# Side-chain swaps in a minibinder against a cupin domain

The target is a cupin type-2 domain-containing protein from an unclassified Candidatus Omnitrophota bacterium, and its sequence may represent just one domain. The binding site comprises its N-terminal strand, a largely hydrophobic sheet surface nearby and the surrounding loops.

Target sequence: MRIYTASYRRTGRLVPKRKRGLRAGSVILRPGTSMPWHSTKEREELIIALAGRVHLDVEDAPGRRRQTVLSEGRCALLPPRTPHAVSNHSRRTARYLYVTGK

Starting 93-residue minibinder: DEELDDDDVEGLMLVIFKRNGKMMVAVIRFFKSGDLLVRVIEGDKTSSLRLTTKKGEGFDEKELKKFLKKFMSEKEADEVVKAAKKLHKELMQ

Structure prediction before any mutation:
């Protein structure tokens, strides 16, 4: 079991980069901003909506995209090698956590 | 009766653990009021607990432990409660 504490007001890591196999961070998305498309690569990724609403776009097969809306308290588990993007289309600031590992 | 505002959050505690071979995550948000919002995420399911704090008092540690024991061992729940108490004291100074 691992316990981490962090500032809630800034985008940043929750886990020191020296931790192998595990990455976690907090992301703040202001209205109209996004985390651009990127891949989970070799890791599973858990995305947890903490505040506001985010749109999670996922490419679950070549040329096939799905969108999921994550409101506060909702989450999505992404398999390895999954291209995705997270967007805030609302007028409120959104925040989410990510947790990745093999 | 009013929803907690994200702007009133002072701290965050992230707990990563395993149950039956699956990754489990608990998130505890610490508010300026002293209230806690606790969420346990199991896959796409979420269980929540809100703890209100009376003026000059800590949060109800027994209630937090009881809630956490639904998802983790008693030993693990004790560790989380201890860490939450420490952070809560630091934030409320």
């Amino acid at each position: 079991m691992r316990i981490y504490t962090a500032s809630y007001r800034r985008t940043g890591r929750l886990v020191p980069k020296r931790k192998r196999g595990l990455r976690a961070g907090s992301v703040i998305l202001r209205p109209g901003t996004s985390m651009p498309w990127h891949s989970t690569k070799e890791r599973e990724e858990l995305i947890i909506a903490l505040a506001g609403r985010v749109h999670l776009d996922v490419e679950d097969a070549p040329g096939r995209r799905r969108q999921t809306v994550l409101s506060e308290g909702r989450c999505a588990l992404l398999p390895p090698r999954t291209p995705h993007a997270v967007s805030n289309h609302s007028r409120r600031t959104a925040r989410y956590l990510y947790v990745t590992g093999k | 009766d009013e929803e907690l505002d994200d702007d009133d959050v002072e701290g965050l505690m992230l707990v990563i653990f395993k149950r039956n071979g699956k990754m489990m995550v608990a998130v505890i948000r610490f508010f300026k009021s002293g209230d806690l919002l606790v969420r346990v995420i199991e896959g796409d399911k979420t269980s929540s607990l809100r703890l209100t704090t009376k003026k000059g008092e800590g949060f109800d540690e027994k209630e937090l432990k009881k809630f956490l024991k639904k998802f983790m061992s008693e030993k693990e729940a004790d560790e989380v409660v201890k860490a939450a108490k420490k952070l809560h004291k630091e934030l409320m100074q």

Every structure and every verdict on binding here was computed, not measured. Each mutant carried one or two swaps in the binder and was compared with the working design, the best found up to that point.

## L14D and D44H

The L14D, D44H mutant was a poorer predicted binder. Binder L14 had packed against target Y4 and L14 while pairing its backbone with Y4, whereas binder D44 only grazed target C75. The mutant could not be placed reliably. Putting a charge into a hydrophobic contact is the likelier cause, although the swaps were not separated.

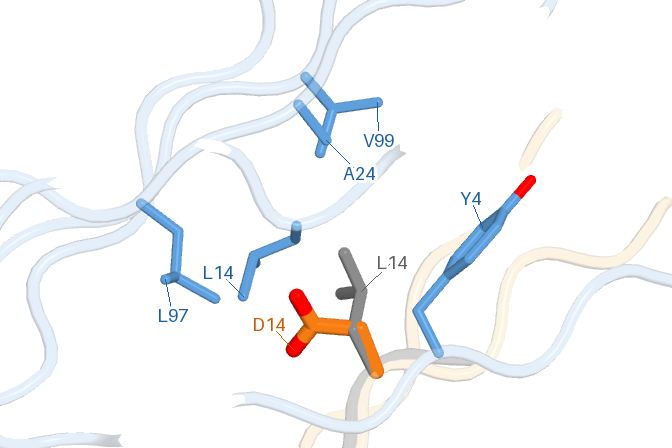
L14D laid onto the earlier design's pose near target Y4, L14 and L97, with the old side chain gray, the new one orange and target residues blue. These views use one predicted model apiece and draw its polar contacts as dashes; the discussion ignores those that don't recur across predictions.

## F17W

F17W left predicted binding about the same and was not kept. Both rings rested on target M1, and the larger one found no additional partner.

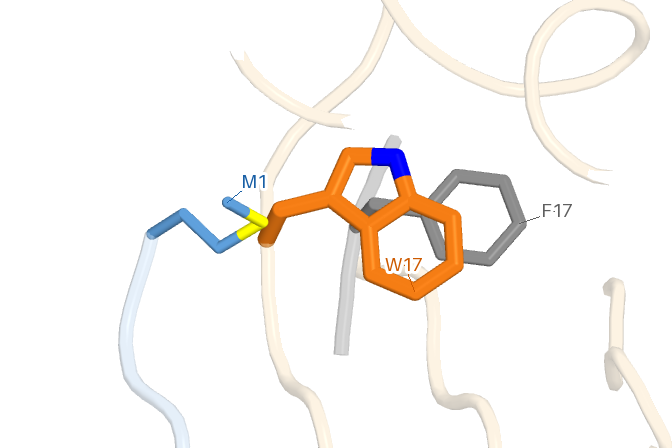
F17W beside target M1.

## M13Y and A83V

With M13Y and A83V, the binder was less likely to bind, by the model. Binder M13 had lain against target I3 and T5, and A83, on the second helix, also against I3. No dependable pose emerged. Two bulkier side chains may have crowded this spot, though either could have been responsible.

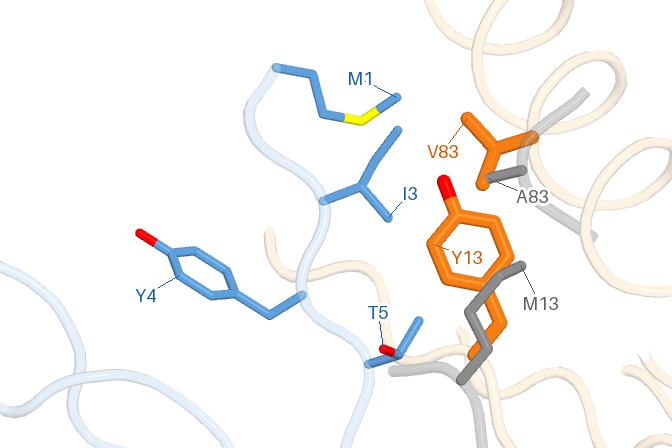
M13Y and A83V near target I3 and T5.

## D6L and L12I

Combining D6L with L12I gave a poorer predicted binder. Binder D6 had hydrogen-bonded to target Y8 and formed a salt bridge with R95. Binder L12 had paired its backbone with target A6 and packed on Y8, L14 and L97. The mutant's placement was uncertain, but leucine cannot make aspartate's polar contacts, and isoleucine's earlier branching may also have fitted badly.

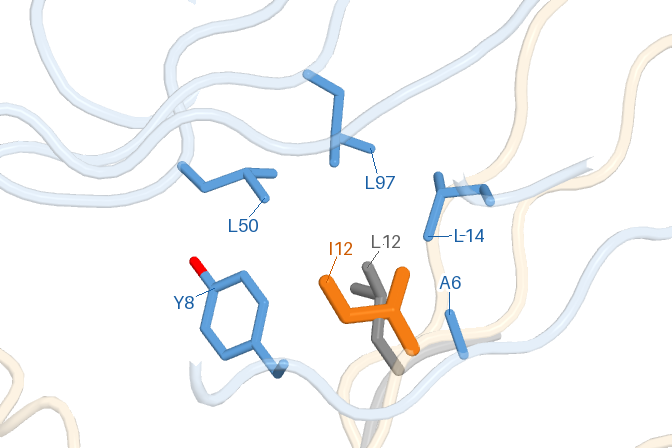
L12I among target A6, Y8, L14 and L97.

## E10L

E10L made a better predicted binder and became the working design. It gave up a salt bridge with target R9, and the leucine only brushed Y8 and R9. Elsewhere, binder R29 gained packing on target L50, binder L12 lost target L14, and binder K32 no longer sat near the like-charged target R9. These shifts may have helped, but the leucine's own contacts did not explain the gain.

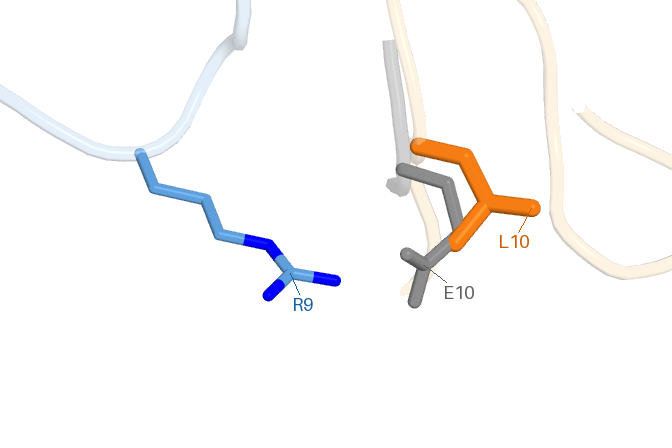
E10L beside target R9.

## V15E

The V15E mutant was far less likely to bind, by the model. Binder V15 had packed on target M1 and I3, and the mutant had no trustworthy pose. Glutamate probably suited these greasy neighbors badly, since burying a charge costs it its surrounding water.

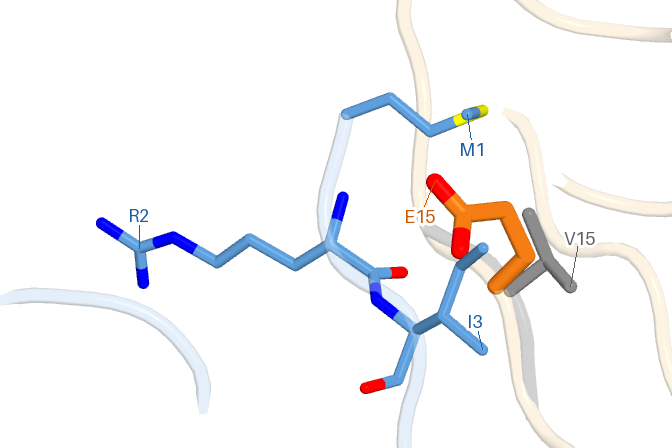
V15E laid onto the earlier design's pose, near target M1, R2 and I3.

## M23R and D44E

M23R with D44E produced a far better predicted binder, and both were carried forward. Binder M23 had packed on target V99; arginine instead formed a salt bridge with target E44 and lay against G101. The binder's own E44, one carbon longer than aspartate, packed on target A76 and L77 and hydrogen-bonded to the L77 backbone. Binder R29 also picked up a hydrogen bond to target Y8. Both swaps made new polar contacts, so neither could take sole credit.

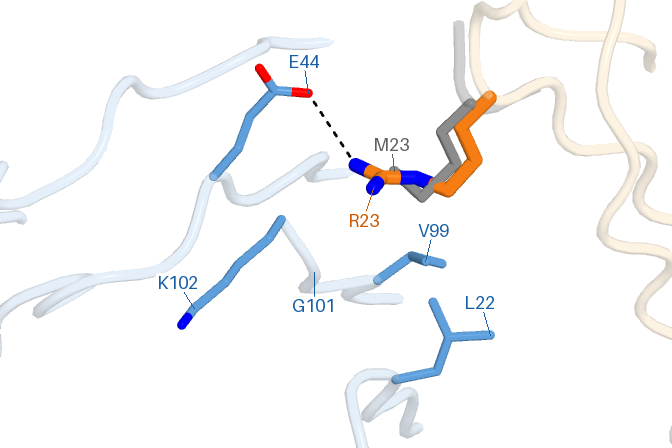
M23R near target E44, V99 and G101.

## I16A and R23L

Swapping in I16A and R23L made predicted binding poorer. Alanine kept the backbone bond to target R2 but lost isoleucine's packing on Y4 and L22. Binder L23 touched target L22 but gave up the salt bridge to target E44, and binder R29 lost its hydrogen bond to Y8. Either swap could have caused the decline.

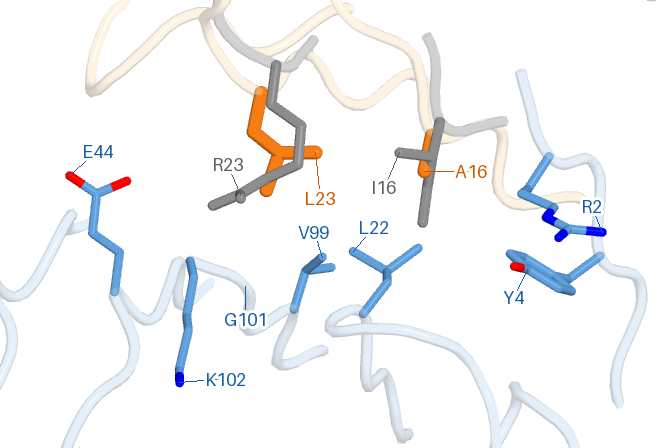
I16A and R23L near target R2, Y4, L22 and E44.

## R29F

R29F was a far poorer predicted binder. Binder R29 had packed on target Y8 and L50, hydrogen-bonded to Y8 and the L50 backbone, and formed a salt bridge with E72. The model found no convincing arrangement for the mutant. Phenylalanine has neither a charge nor a side-chain hydrogen-bond donor, which this position apparently needed.

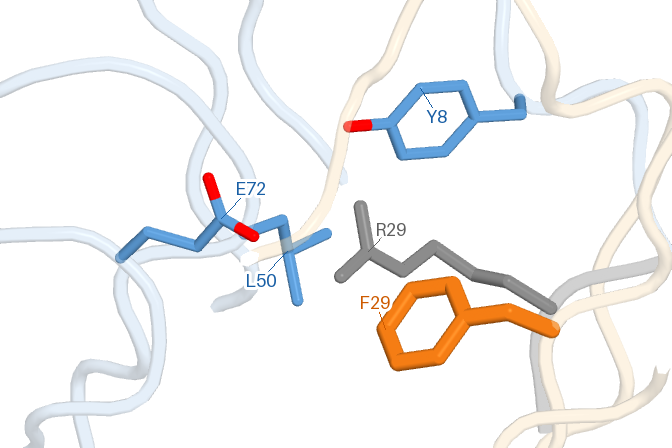
R29F near target Y8, L50 and E72.

## R39Y

R39Y made the design far more likely to bind, by the model, and was kept. In the working design, binder R39 had packed only on target G73. Tyrosine retained that contact and added L50, although binder R29 lost its hydrogen bond to target Y8. A flat ring plausibly covered the glycine and neighboring leucine better than a flexible, charged chain.

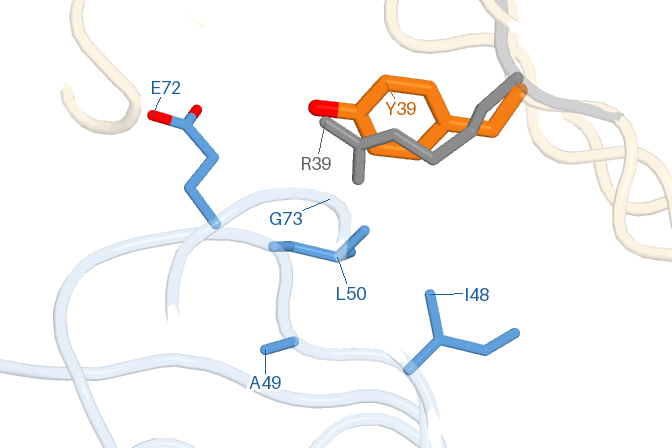
R39Y near target L50, E72 and G73.

## D6A

The D6A swap gave a far poorer predicted binder. Alanine scarcely reached target Y8, losing aspartate's hydrogen bond to it, the packing on A51 and the salt bridge with R95. Binder R29 also stopped packing on target Y8, and binder V25 on V99, suggesting that D6 steadied more than its own loop.

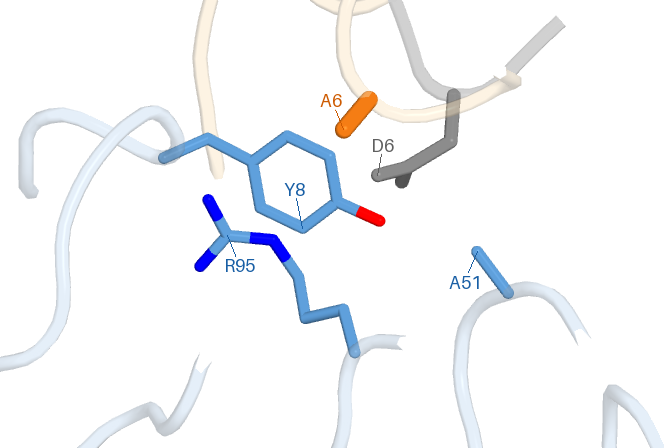
D6A near target Y8, A51 and R95.

## V9A and E76Q

V9A together with E76Q was less likely to bind, by the model. Binder A9 still packed on target Y8 and Q76 still on M1, while binder R29 regained its hydrogen bond to Y8. These contacts did not account for the drop.

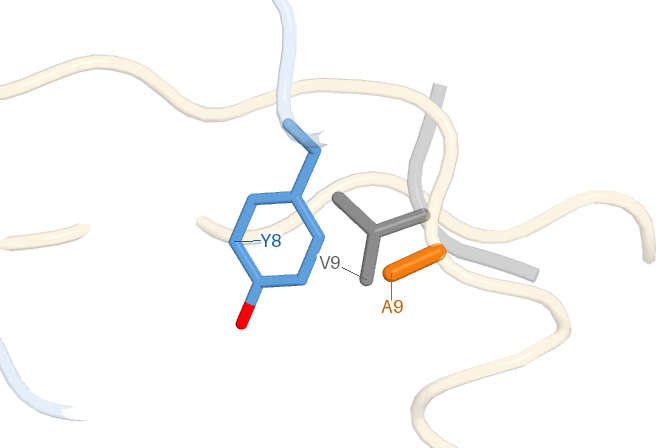
V9A beside target Y8.

## R23M and R29K

Pairing R23M with R29K yielded a poorer predicted binder. Methionine packed on target V99 but lost the hydrogen bond that R23 by then made to the G101 backbone. Lysine kept the bonds to target E72 and the L50 backbone, without arginine's packing on Y8 and L50. Binder Y39 traded target L50 for a hydrogen bond to E72, and binder L12 gained L50. This mutant alone could not show which swap hurt.

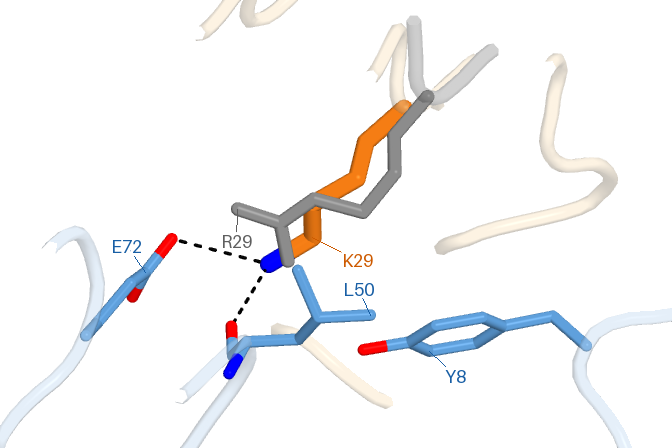
R29K near target Y8, L50 and E72.

## D6G

With D6G, the binder was far less likely to bind, by the model. Glycine kept no stable contact where aspartate had held target Y8, A51 and R95, and binder R29 again lost its packing on Y8. Binder R23 gained packing on target G101, evidently too little to compensate.

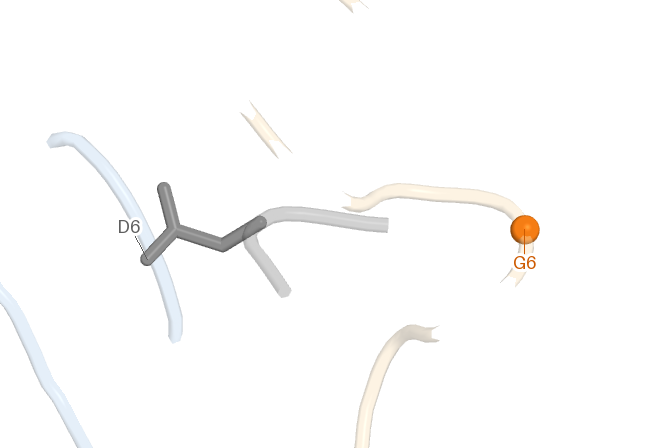
D6G with the old binder laid onto the new pose, and no target residue close enough to be drawn.

## E44Q

The binder's E44Q mutant was a poorer predicted binder. Glutamine still packed on target A76 and L77 but lost the hydrogen bond to the L77 backbone, while binder R29 regained one to Y8. A charged carboxylate is a stronger acceptor than an amide, which may explain the preference.

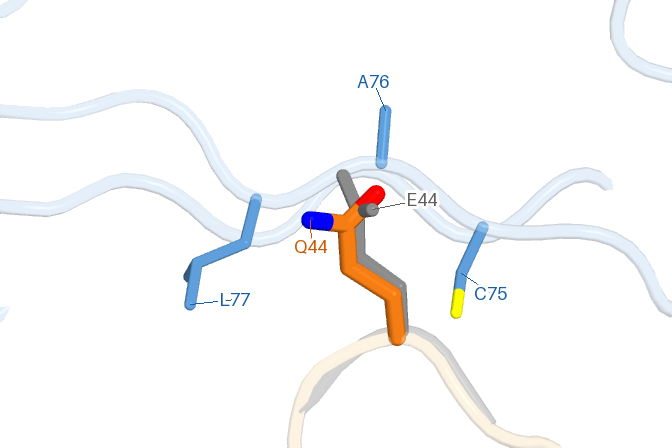
Binder E44Q near target C75, A76 and L77.

## V25L and K45E

V25L plus K45E lowered the modelled likelihood of binding. Binder V25 had packed on target L46 and V99, but leucine kept only V99. Position 45 merely grazed target C75 with either charge. Binder R23 gained a bond to the target K102 backbone, but binder L12 lost target L97 and binder L14 its packing on Y4. The larger leucine may have nudged the sheets apart, though it was not tested alone.

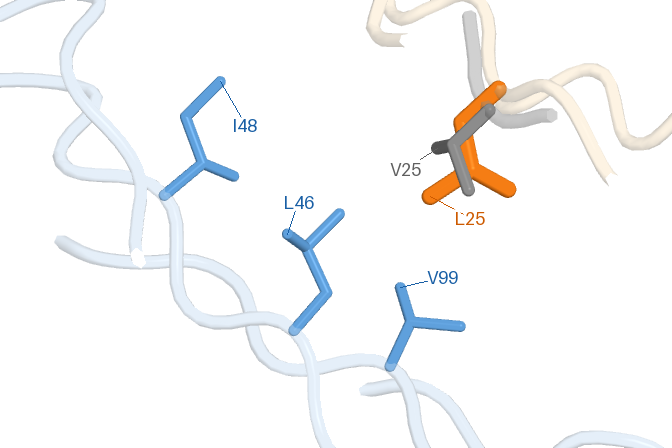
V25L near target L46, I48 and V99.

## D6K

D6K was a far poorer predicted binder. Lysine made no lasting target contact, and binder R29 lost its packing on target Y8. Repulsion from target R95 may have contributed, but alanine and glycine had also fared badly, pointing to the missing carboxylate as the shared cause.

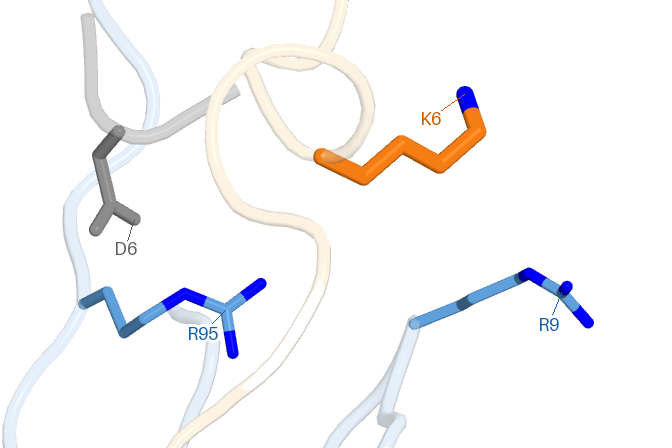
D6K with the old binder laid onto the new pose, near target R9 and R95.

## V9A and R29K

The V9A, R29K mutant was a better predicted binder and became the working design. Binder A9 and K29 both packed on target Y8, and K29 kept the bonds to E72 and the L50 backbone. Binder L10 gained a backbone hydrogen bond with target Y8, extending the strand pairing. Binder K29 and Y39 no longer packed on target L50, but Y39 hydrogen-bonded to E72.

Each swap had earlier appeared in a losing pair. That cast suspicion on their former partners, E76Q and R23M, although V9A and R29K might have helped only in combination.

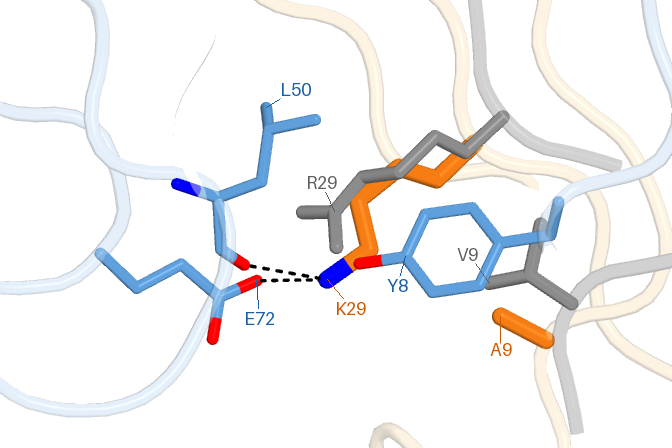
R29K and V9A near target Y8, L50 and E72.

## The resulting design

The best design overall carried V9A, E10L, M23R, R29K, R39Y and D44E. It was a far better predicted binder than the start, with a confidently modelled interface.

Final sequence: DEELDDDDALGLMLVIFKRNGKRMVAVIKFFKSGDLLVYVIEGEKTSSLRLTTKKGEGFDEKELKKFLKKFMSEKEADEVVKAAKKLHKELMQ

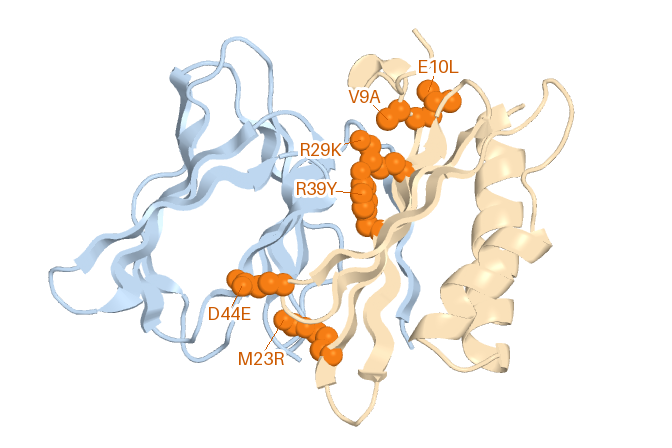
The whole final complex, with the target pale blue, the binder pale orange and side chains that differ from the start as orange spheres.

## What this target wants from a binder

The predictions favored a binder strand whose backbone paired with target R2, Y4, A6 and Y8 through positions 16, 14, 12 and 10. Hydrophobic side chains at binder positions 12 to 17 covered the target's N-terminal strand, while V25, V27 and I41 met target L46, L97 and I48.

Around that core, the model preferred specific polar partners: binder D6 for target Y8 and R95, lysine or arginine at 29 for target E72 and the L50 backbone, and binder E44 for the target L77 backbone. Tyrosine suited position 39, over target G73. Arginine at 23, near target E44 and G101, was also favored, though only paired swaps tested it.

The predictions argued most strongly against replacing binder D6, putting glutamate at 15 or putting phenylalanine at 29. Less certainly, because they came from double mutants, they also discouraged a charge at 14, a smaller side chain at 16 and extra bulk at 13, 25 or 83.